Our target is a CENP-V/GFA domain-containing protein from the Pleosporales, an order of fungi. The site we are looking at spans strands, loops and a helix near the C terminus, and it mixes aromatic side chains with charged ones.

Here is the target's sequence: MSVSSDKARTGSCLSKKVTFKTTGPDINCAVCHCTNCRRNNGSTYTVKAWFPDKRFKFTSGEDLLKQHDDSDTNTGGIVNRWFCSHCGSPILTRSFRVPGISIVHVGLFDEAWDWRIDFEQWRKSRMSFVEDIPGVSDDCRYYDFPDKREFERVMAKL

And here is our starting design, a minibinder of 63 residues: QNLSPSEMKDLEDVFEKFFKNNKLDYEKFYKKHGGSDKKFIDGFTETVLELMDKPDFVLFDEK

A model of the two together, with the target as the first chain:
Amino acid sequence: MSVSSDKARTGSCLSKKVTFKTTGPDINCAVCHCTNCRRNNGSTYTVKAWFPDKRFKFTSGEDLLKQHDDSDTNTGGIVNRWFCSHCGSPILTRSFRVPGISIVHVGLFDEAWDWRIDFEQWRKSRMSFVEDIPGVSDDCRYYDFPDKREFERVMAKL
Amino acid sequence: QNLSPSEMKDLEDVFEKFFKNNKLDYEKFYKKHGGSDKKFIDGFTETVLELMDKPDFVLFDEK
């Protein structure tokens, strides 16, 4: 979980036509090295922060959003990947398994926030030139999926 | 940590949706665990932990 703050944070897609804001703290912030995340991001990994839907709001351009329903997951569960139809920027994901949560790409925020990474997952697909993320405890570096311990850590924060 | 009534209502809505999406009986759960905020959150936590014991269930699933 990043440092708790009551600050509003703002962000946008590449074209700046889709804009959003968050209010209050994220639930967690994580790195994912999986192949689908790398392809969705066009990069070496994805960094995403989890916000309850009530802490996340589109402020313009919501009509430009398109959704790709990604069923190519290990369990066949569907991940909804939302993107700006004008410029292609991936914005957030939502998962059937975790309703009520918006999982936002942290690179879209306007300010360079000092994001604390709570865990990293799917290290088995980590690109060889990418080092382990600093500040993540060894028991929060997952070969594939986070286990029960990570869920317990999230629930303990309530 | 004590949640406000509005925060608790939001959490109830999220948990109910989780139950529906996973074809679990929310009414039965709520009757058993809805007596206090702590019982409600603890009951949900145990439910999710039991689901995570199943070999085909992954809460944080991406590929």
């Amino acid at each position: 979980m990043s440092v708790s703050s009551d600050k509003a944070r703002t962000g946008s897609c590449l074209s700046k036509k889709v804009t959003f804001k968050t209010t209050g703290p994220d639930i967690n912030c994580a790195v994912c090295h999986c192949t689908n995340c790398r392809r969705n991001n066009g990069s070496t990994y994805t960094v995403k922060a989890w916000f309850p839907d009530k802490r996340f709001k589109f402020t313009s351009g919501e009509d430009l959003l398109k959704q790709h329903d990604d069923s190519d997951t290990n369990t066949g569960g569907i991940v909804n990947r939302w993107f700006c139809s004008h410029c292609g920027s991936p914005i957030l994901t939502r998962s059937f398994r975790v309703p009520g949560i918006s999982i936002v790409h942290v690179g879209l925020f306007d300010e360079a926030w000092d994001w604390r990474i709570d865990f990293e997952q799917w290290r088995k697909s980590r690109m060889s030139f990418v080092e382990d993320i600093p500040g993540v405890s060894d028991d929060c570096r997952y070969y594939d999926f986070p286990d029960k311990r990570e869920f317990e850590r999230v629930m303990a924060k309530l | 940590q004590n949640l406000s009534p509005s925060e608790m209502k939001d959490l109830e809505d999220v948990f109910e949706k989780f139950f529906k999406n996973n074809k679990l009986d929310y009414e039965k759960f709520y009757k058993k665990h809805g007596g206090s905020d702590k019982k409600f959150i603890d009951g949900f936590t145990e439910t999710v932990l039991e689901l995570m014991d199943k070999p085909d269930f992954v809460l944080f699933d991406e590929k």

Every structure and outcome here comes from computed predictions, with no affinity measured. Each trial alters the best design so far, which we call the working design, and is compared with it.

We begin with N21M in the binder's first helix and D53V in its third. The starting design has no reliable placement on the target, so neither old residue has contacts to describe. The predicted effect is negative. The variant cannot be placed either, which leaves no structural explanation.

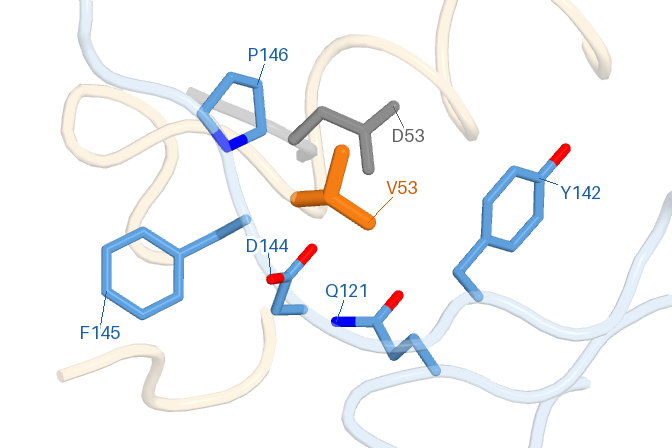
D53V near target Gln121, Phe145 and Pro146, with the old side chain gray, the new one orange and target residues blue. Dashes in these pictures mark polar contacts in a single prediction; the discussion ignores those that don't recur across predictions.

Next is F60W, in the binder's C-terminal tail, where the old phenylalanine likewise has no trustworthy contacts. This scores far above the start and becomes the working design. The binder now has a defined pose, with Trp60 nestled among target Trp50, Phe119, Pro146, Glu150 and Phe151 and its backbone hydrogen-bonded to target Gln121. The larger ring probably fills this largely aromatic pocket well enough to anchor the tail.

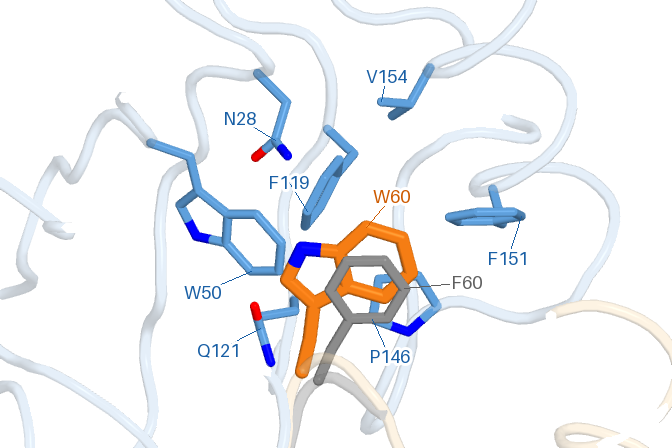
F60W among target Trp50, Phe119, Pro146 and Phe151.

One position along, D61L replaces an aspartate that hydrogen-bonds to target Thr73, Asn74 and Thr75. The variant scores below the working design. Leucine finds target Gly77, Val79, Phe96 and Arg97, but that packing apparently cannot repay the lost hydrogen bonds.

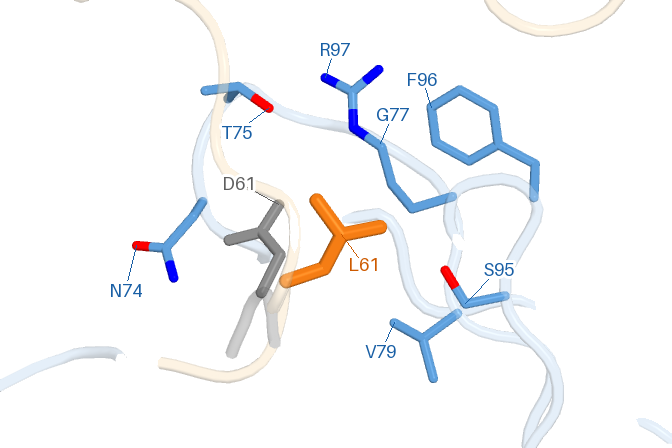
D61L beside target Asn74, Thr75, Phe96 and Arg97.

Now we pair I41A with E62P. Binder Ile41, in the third helix, grazes target Met155 and Leu158. In the tail, Glu62 lies against target Cys32, Cys34 and Cys37, forms salt bridges with Lys48 and Arg81, and shares a backbone hydrogen bond with Asn74. The predicted effect is strongly negative, and no reliable pose remains. Proline has neither a charge nor a backbone NH, which may matter, though we cannot separate the two substitutions.

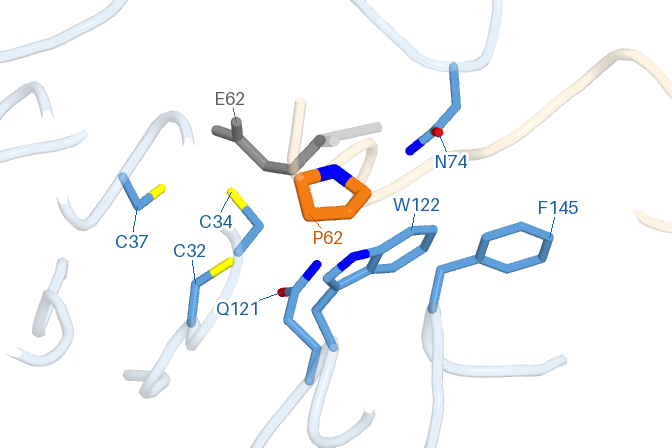
E62P with target Cys32, Cys34, Cys37 and Asn74.

V58I and K63S both sit in the tail, where Val58 touches target Thr75 and Phe145. Binder Lys63 forms a salt bridge with target Asp72 and backbone hydrogen bonds with target Thr35 and Asn36. The predicted effect is positive, so both are carried forward. Ile58 keeps valine's partners and adds a backbone hydrogen bond to target Arg97, while Ser63 rests on target Cys34. The tail may be seated better, through either change or both.

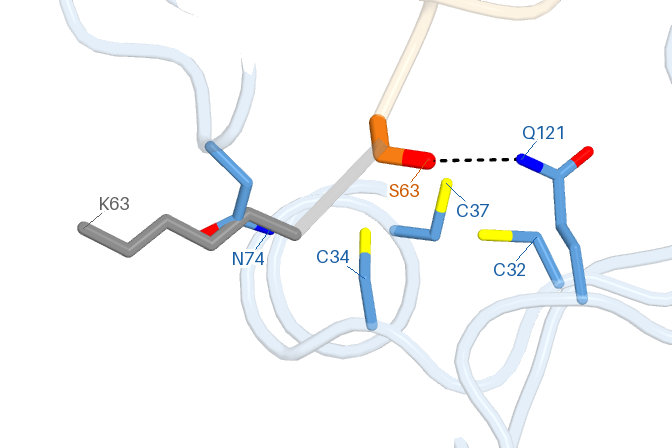
K63S near target Cys32, Cys34 and Cys37.

With F57K, we exchange a tail phenylalanine that leans on target Arg97. The result falls far below the working design, and the placement becomes uncertain. An aromatic ring can sit favorably against arginine, whereas lysine's positive charge probably repels it.

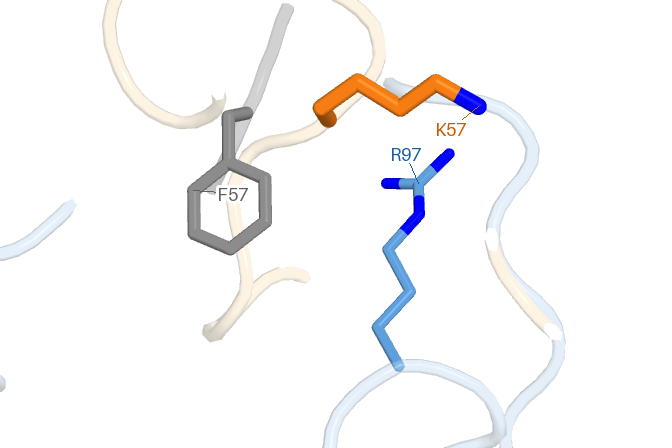
F57K next to target Arg97.

In the third helix, L49F replaces a leucine lying against target Lys148, Phe151 and Glu152. Here the predicted effect is large and negative. Phenylalanine touches the same residues, but binder Ser6 and Asp10 lose their polar links to target Arg55. Perhaps the extra bulk shifts the whole binder.

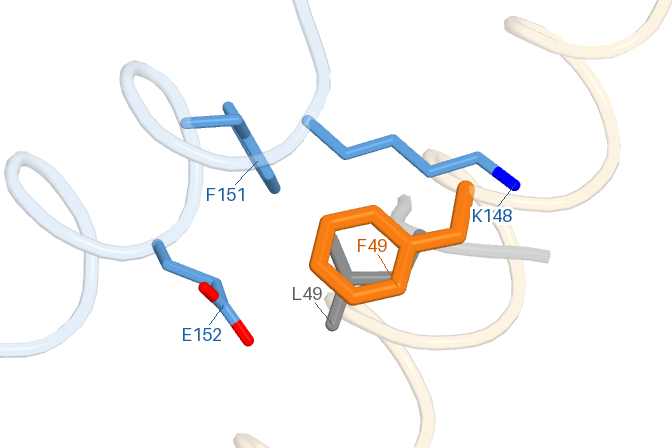
L49F against target Lys148, Phe151 and Glu152.

The next trial combines M52E and S63L. Met52, in the third helix, contacts target Asp147, Lys148 and Phe151, and the tail's Ser63 contacts target Cys34. The pair scores far below the working design and has no dependable pose. Putting glutamate beside an aspartate and an aromatic ring is plausibly costly, but the leucine may contribute too.

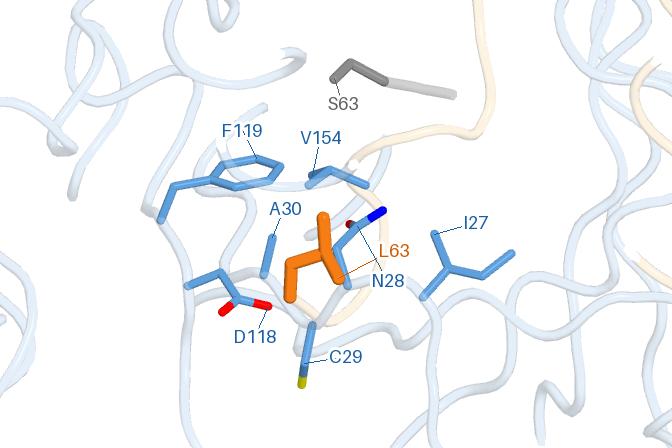
S63L with target Ile27, Asn28, Phe119 and Val154.

Then come W60F and D61E. At this point binder Trp60 occupies its pocket and hydrogen-bonds to target Asn28, while binder Asp61 bonds to target Thr75 and Ser95. The predicted effect is negative. Phe60 stays in the pocket but loses target Asn28 and Val154, and Glu61 gains a salt bridge to target Arg97. The earlier F60W result points toward the smaller ring as the cause, although this trial does not isolate it.

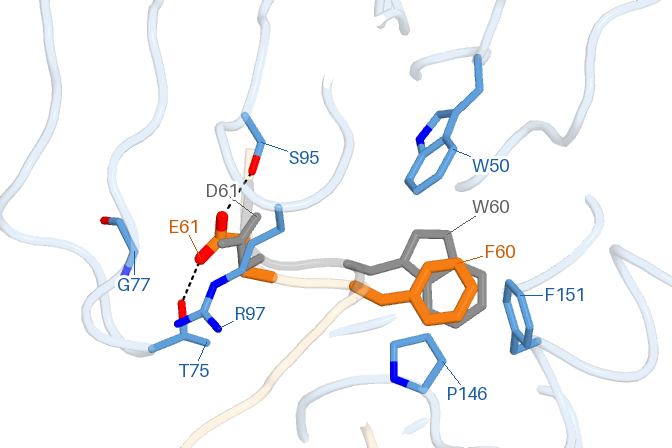
W60F and D61E among target Trp50, Thr75, Arg97 and Phe151.

L11W and M52R involve two helices. Binder Leu11 touches target Leu158, and binder Met52 lies on target Asp147, Lys148 and Phe151. Together they score far below the working design, with no credible placement. Crowding by tryptophan or arginine's charge at a packed position could each be responsible.

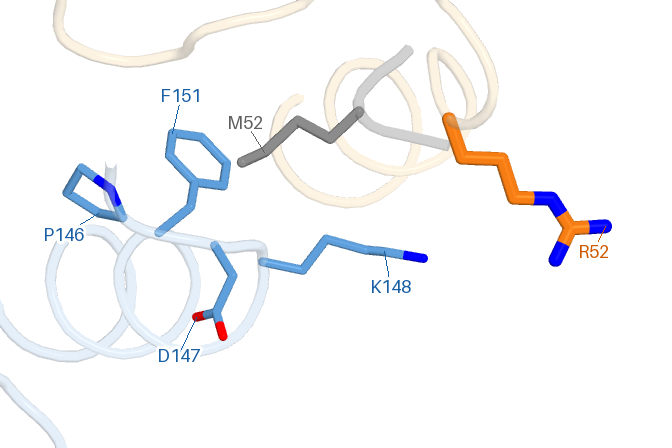
M52R beside target Asp147, Lys148 and Phe151.

Back in the tail, I58N changes the isoleucine that meets target Thr75, Phe145 and Arg97. It scores below the working design. Asparagine keeps target Phe145 and hydrogen-bonds to the backbone of target Pro146, but lets go of the other two. A branched hydrophobic side chain seems to suit this spot better.

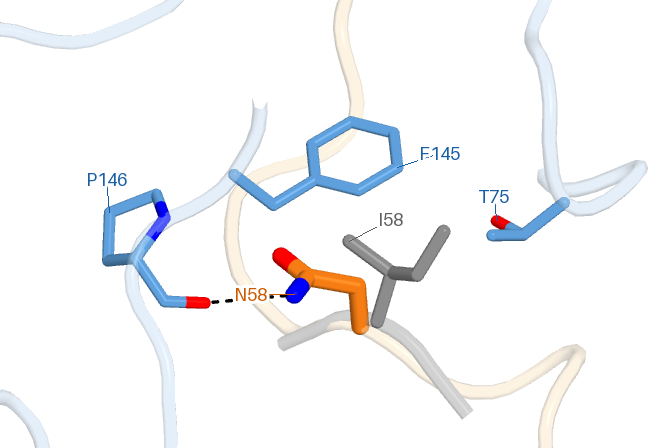
I58N with target Thr75, Phe145 and Pro146.

V48M lengthens a third-helix side chain that rests on target Phe151. The predicted effect is strongly negative. Methionine still touches that ring, and the contacts alone do not explain the drop.

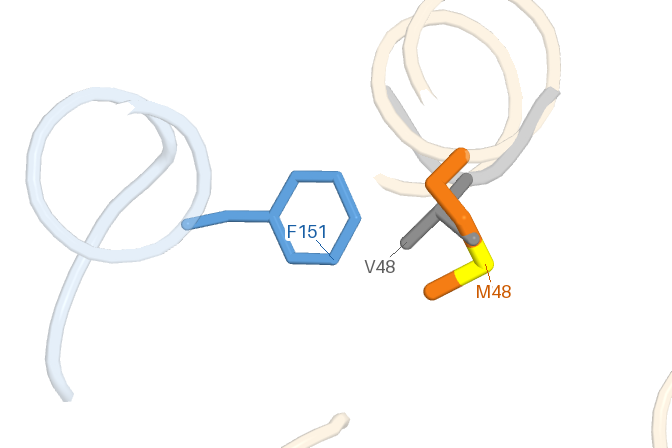
V48M facing target Phe151.

In the first helix, F18A removes a ring that only brushes target Arg97 and Pro99. This lands far below the working design. Alanine still skims Pro99, but binder Leu59 and Asp61 lose their packing against target Val98 and Arg97, respectively. The ring may support the binder's own fold and so help position the tail.

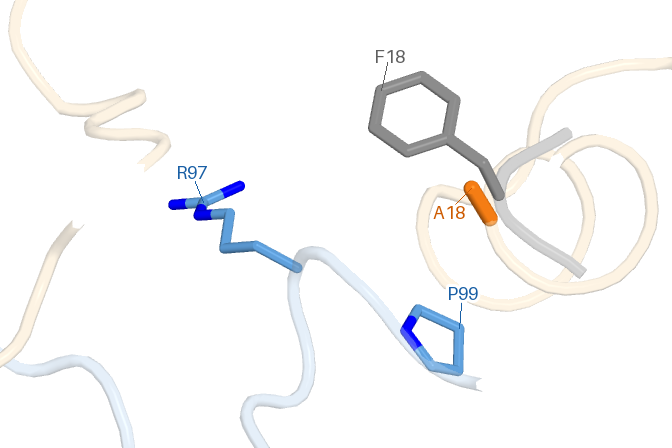
F18A near target Arg97 and Pro99.

Now take D10Y with L49V. Asp10, in the first helix, touches target Lys54 and forms a salt bridge with target Arg55, while binder Leu49 sits on target Lys148, Phe151 and Glu152. We get a large negative predicted effect and an unresolved pose. The lost charge pair, the shorter reach of valine, or both could account for it.

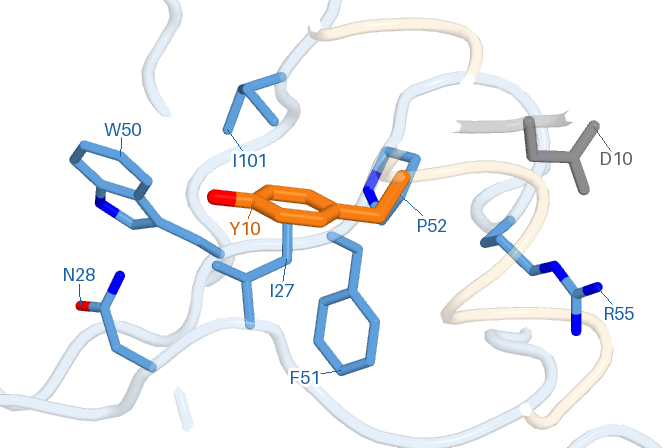
D10Y among target Ile27, Trp50, Pro52 and Arg55.

V48A shortens the binder valine that contacts target Phe151. It scores far below the working design. Alanine keeps that contact, although binder Met52 comes away from target Asp147. Taken with the methionine result, this suggests a position tuned to valine's size and shape.

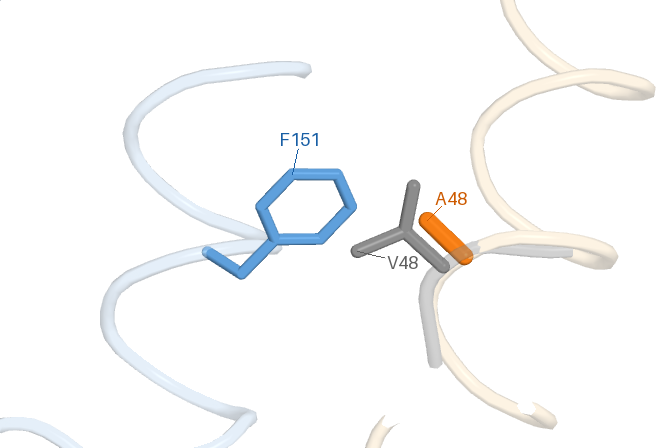
V48A facing target Phe151.

Early in the first helix, S6W replaces a serine hydrogen-bonded to target Arg55. The predicted effect is negative. Tryptophan spreads over target Pro25, Asp26, Ile27 and Leu158, but the serine's bond is gone, as is binder Asp13's salt bridge to target Lys54. Those polar links seem to be worth more than the added packing.

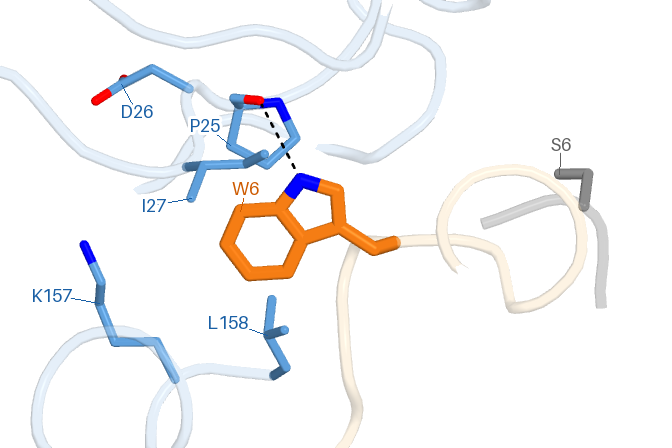
S6W with target Pro25, Asp26, Ile27 and Leu158.

V48L and F57Y alter the binder valine on target Phe151 and the binder phenylalanine on target Arg97. The variant scores far below the working design and cannot be placed with confidence. That fits the sensitivity we have seen at Val48, though tyrosine's hydroxyl may also play a part.

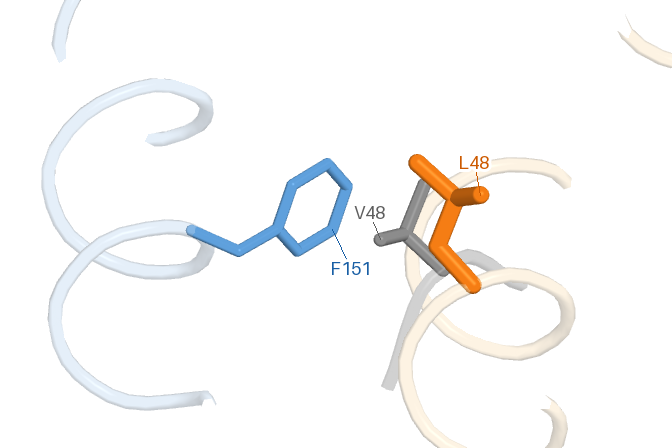
V48L facing target Phe151.

In the first helix again, E7F replaces a glutamate that touches target Ser5. It scores above the working design, and we keep it. Phenylalanine settles against target Gly24, Pro25, Pro52 and Arg55, and binder Ser4 gains a hydrogen bond to target Asp6. Proline rings and arginine are good partners for an aromatic face, which likely explains the gain.

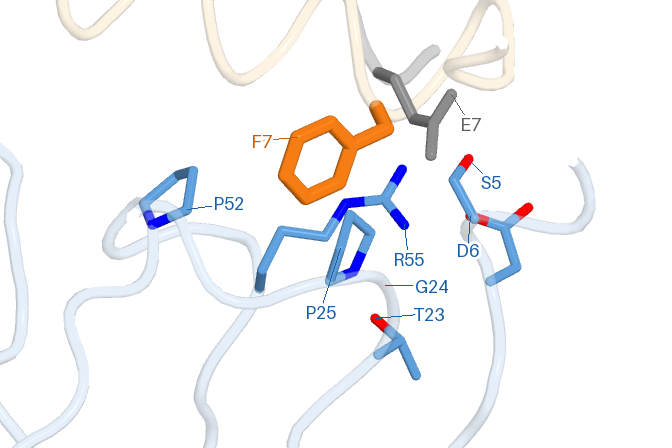
E7F among target Ser5, Gly24, Pro25, Pro52 and Arg55.

That gives us the best design overall. It carries E7F, V58I, F60W and K63S, scores far above the start, and has a confidently predicted interface.

Its sequence is: QNLSPSFMKDLEDVFEKFFKNNKLDYEKFYKKHGGSDKKFIDGFTETVLELMDKPDFILWDES

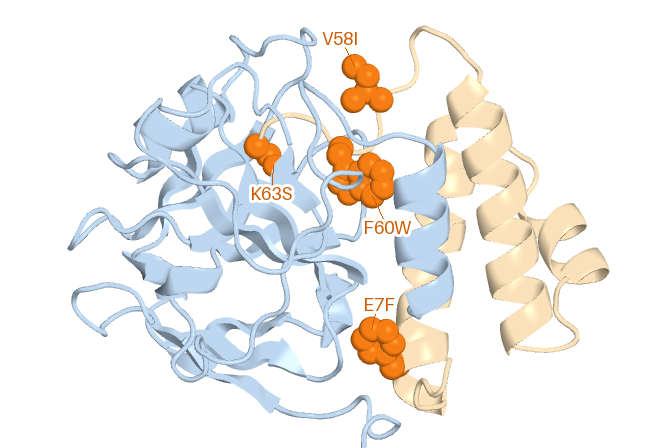
The whole final complex, with the target pale blue, the binder pale orange and the side chains that differ from the start as orange spheres.

So what does this target want from a binder? Above all, the predictions favor tryptophan at binder position 60, in the pocket lined by target Trp50, Phe119, Pro146 and Phe151. Around it in the tail, they favor phenylalanine at 57, a branched hydrophobic residue at 58 and a hydrogen-bonding aspartate at 61. Serine at 63 is supported only in company with isoleucine at 58.

On the binder's third helix, they favor Val48, Leu49 and Met52 as a hydrophobic cover for target Phe151, though Met52 is only ever changed alongside another residue. On the first helix, they favor phenylalanine at 7 and 18, with Ser6, Asp10 and Asp13 as polar partners for target Lys54 and Arg55.

The predictions argue against resizing binder Val48, enlarging Leu49, stripping the ring from Phe18, putting a positive charge at 57, or trading the hydrogen bonds at 6 and 61 for hydrophobic bulk.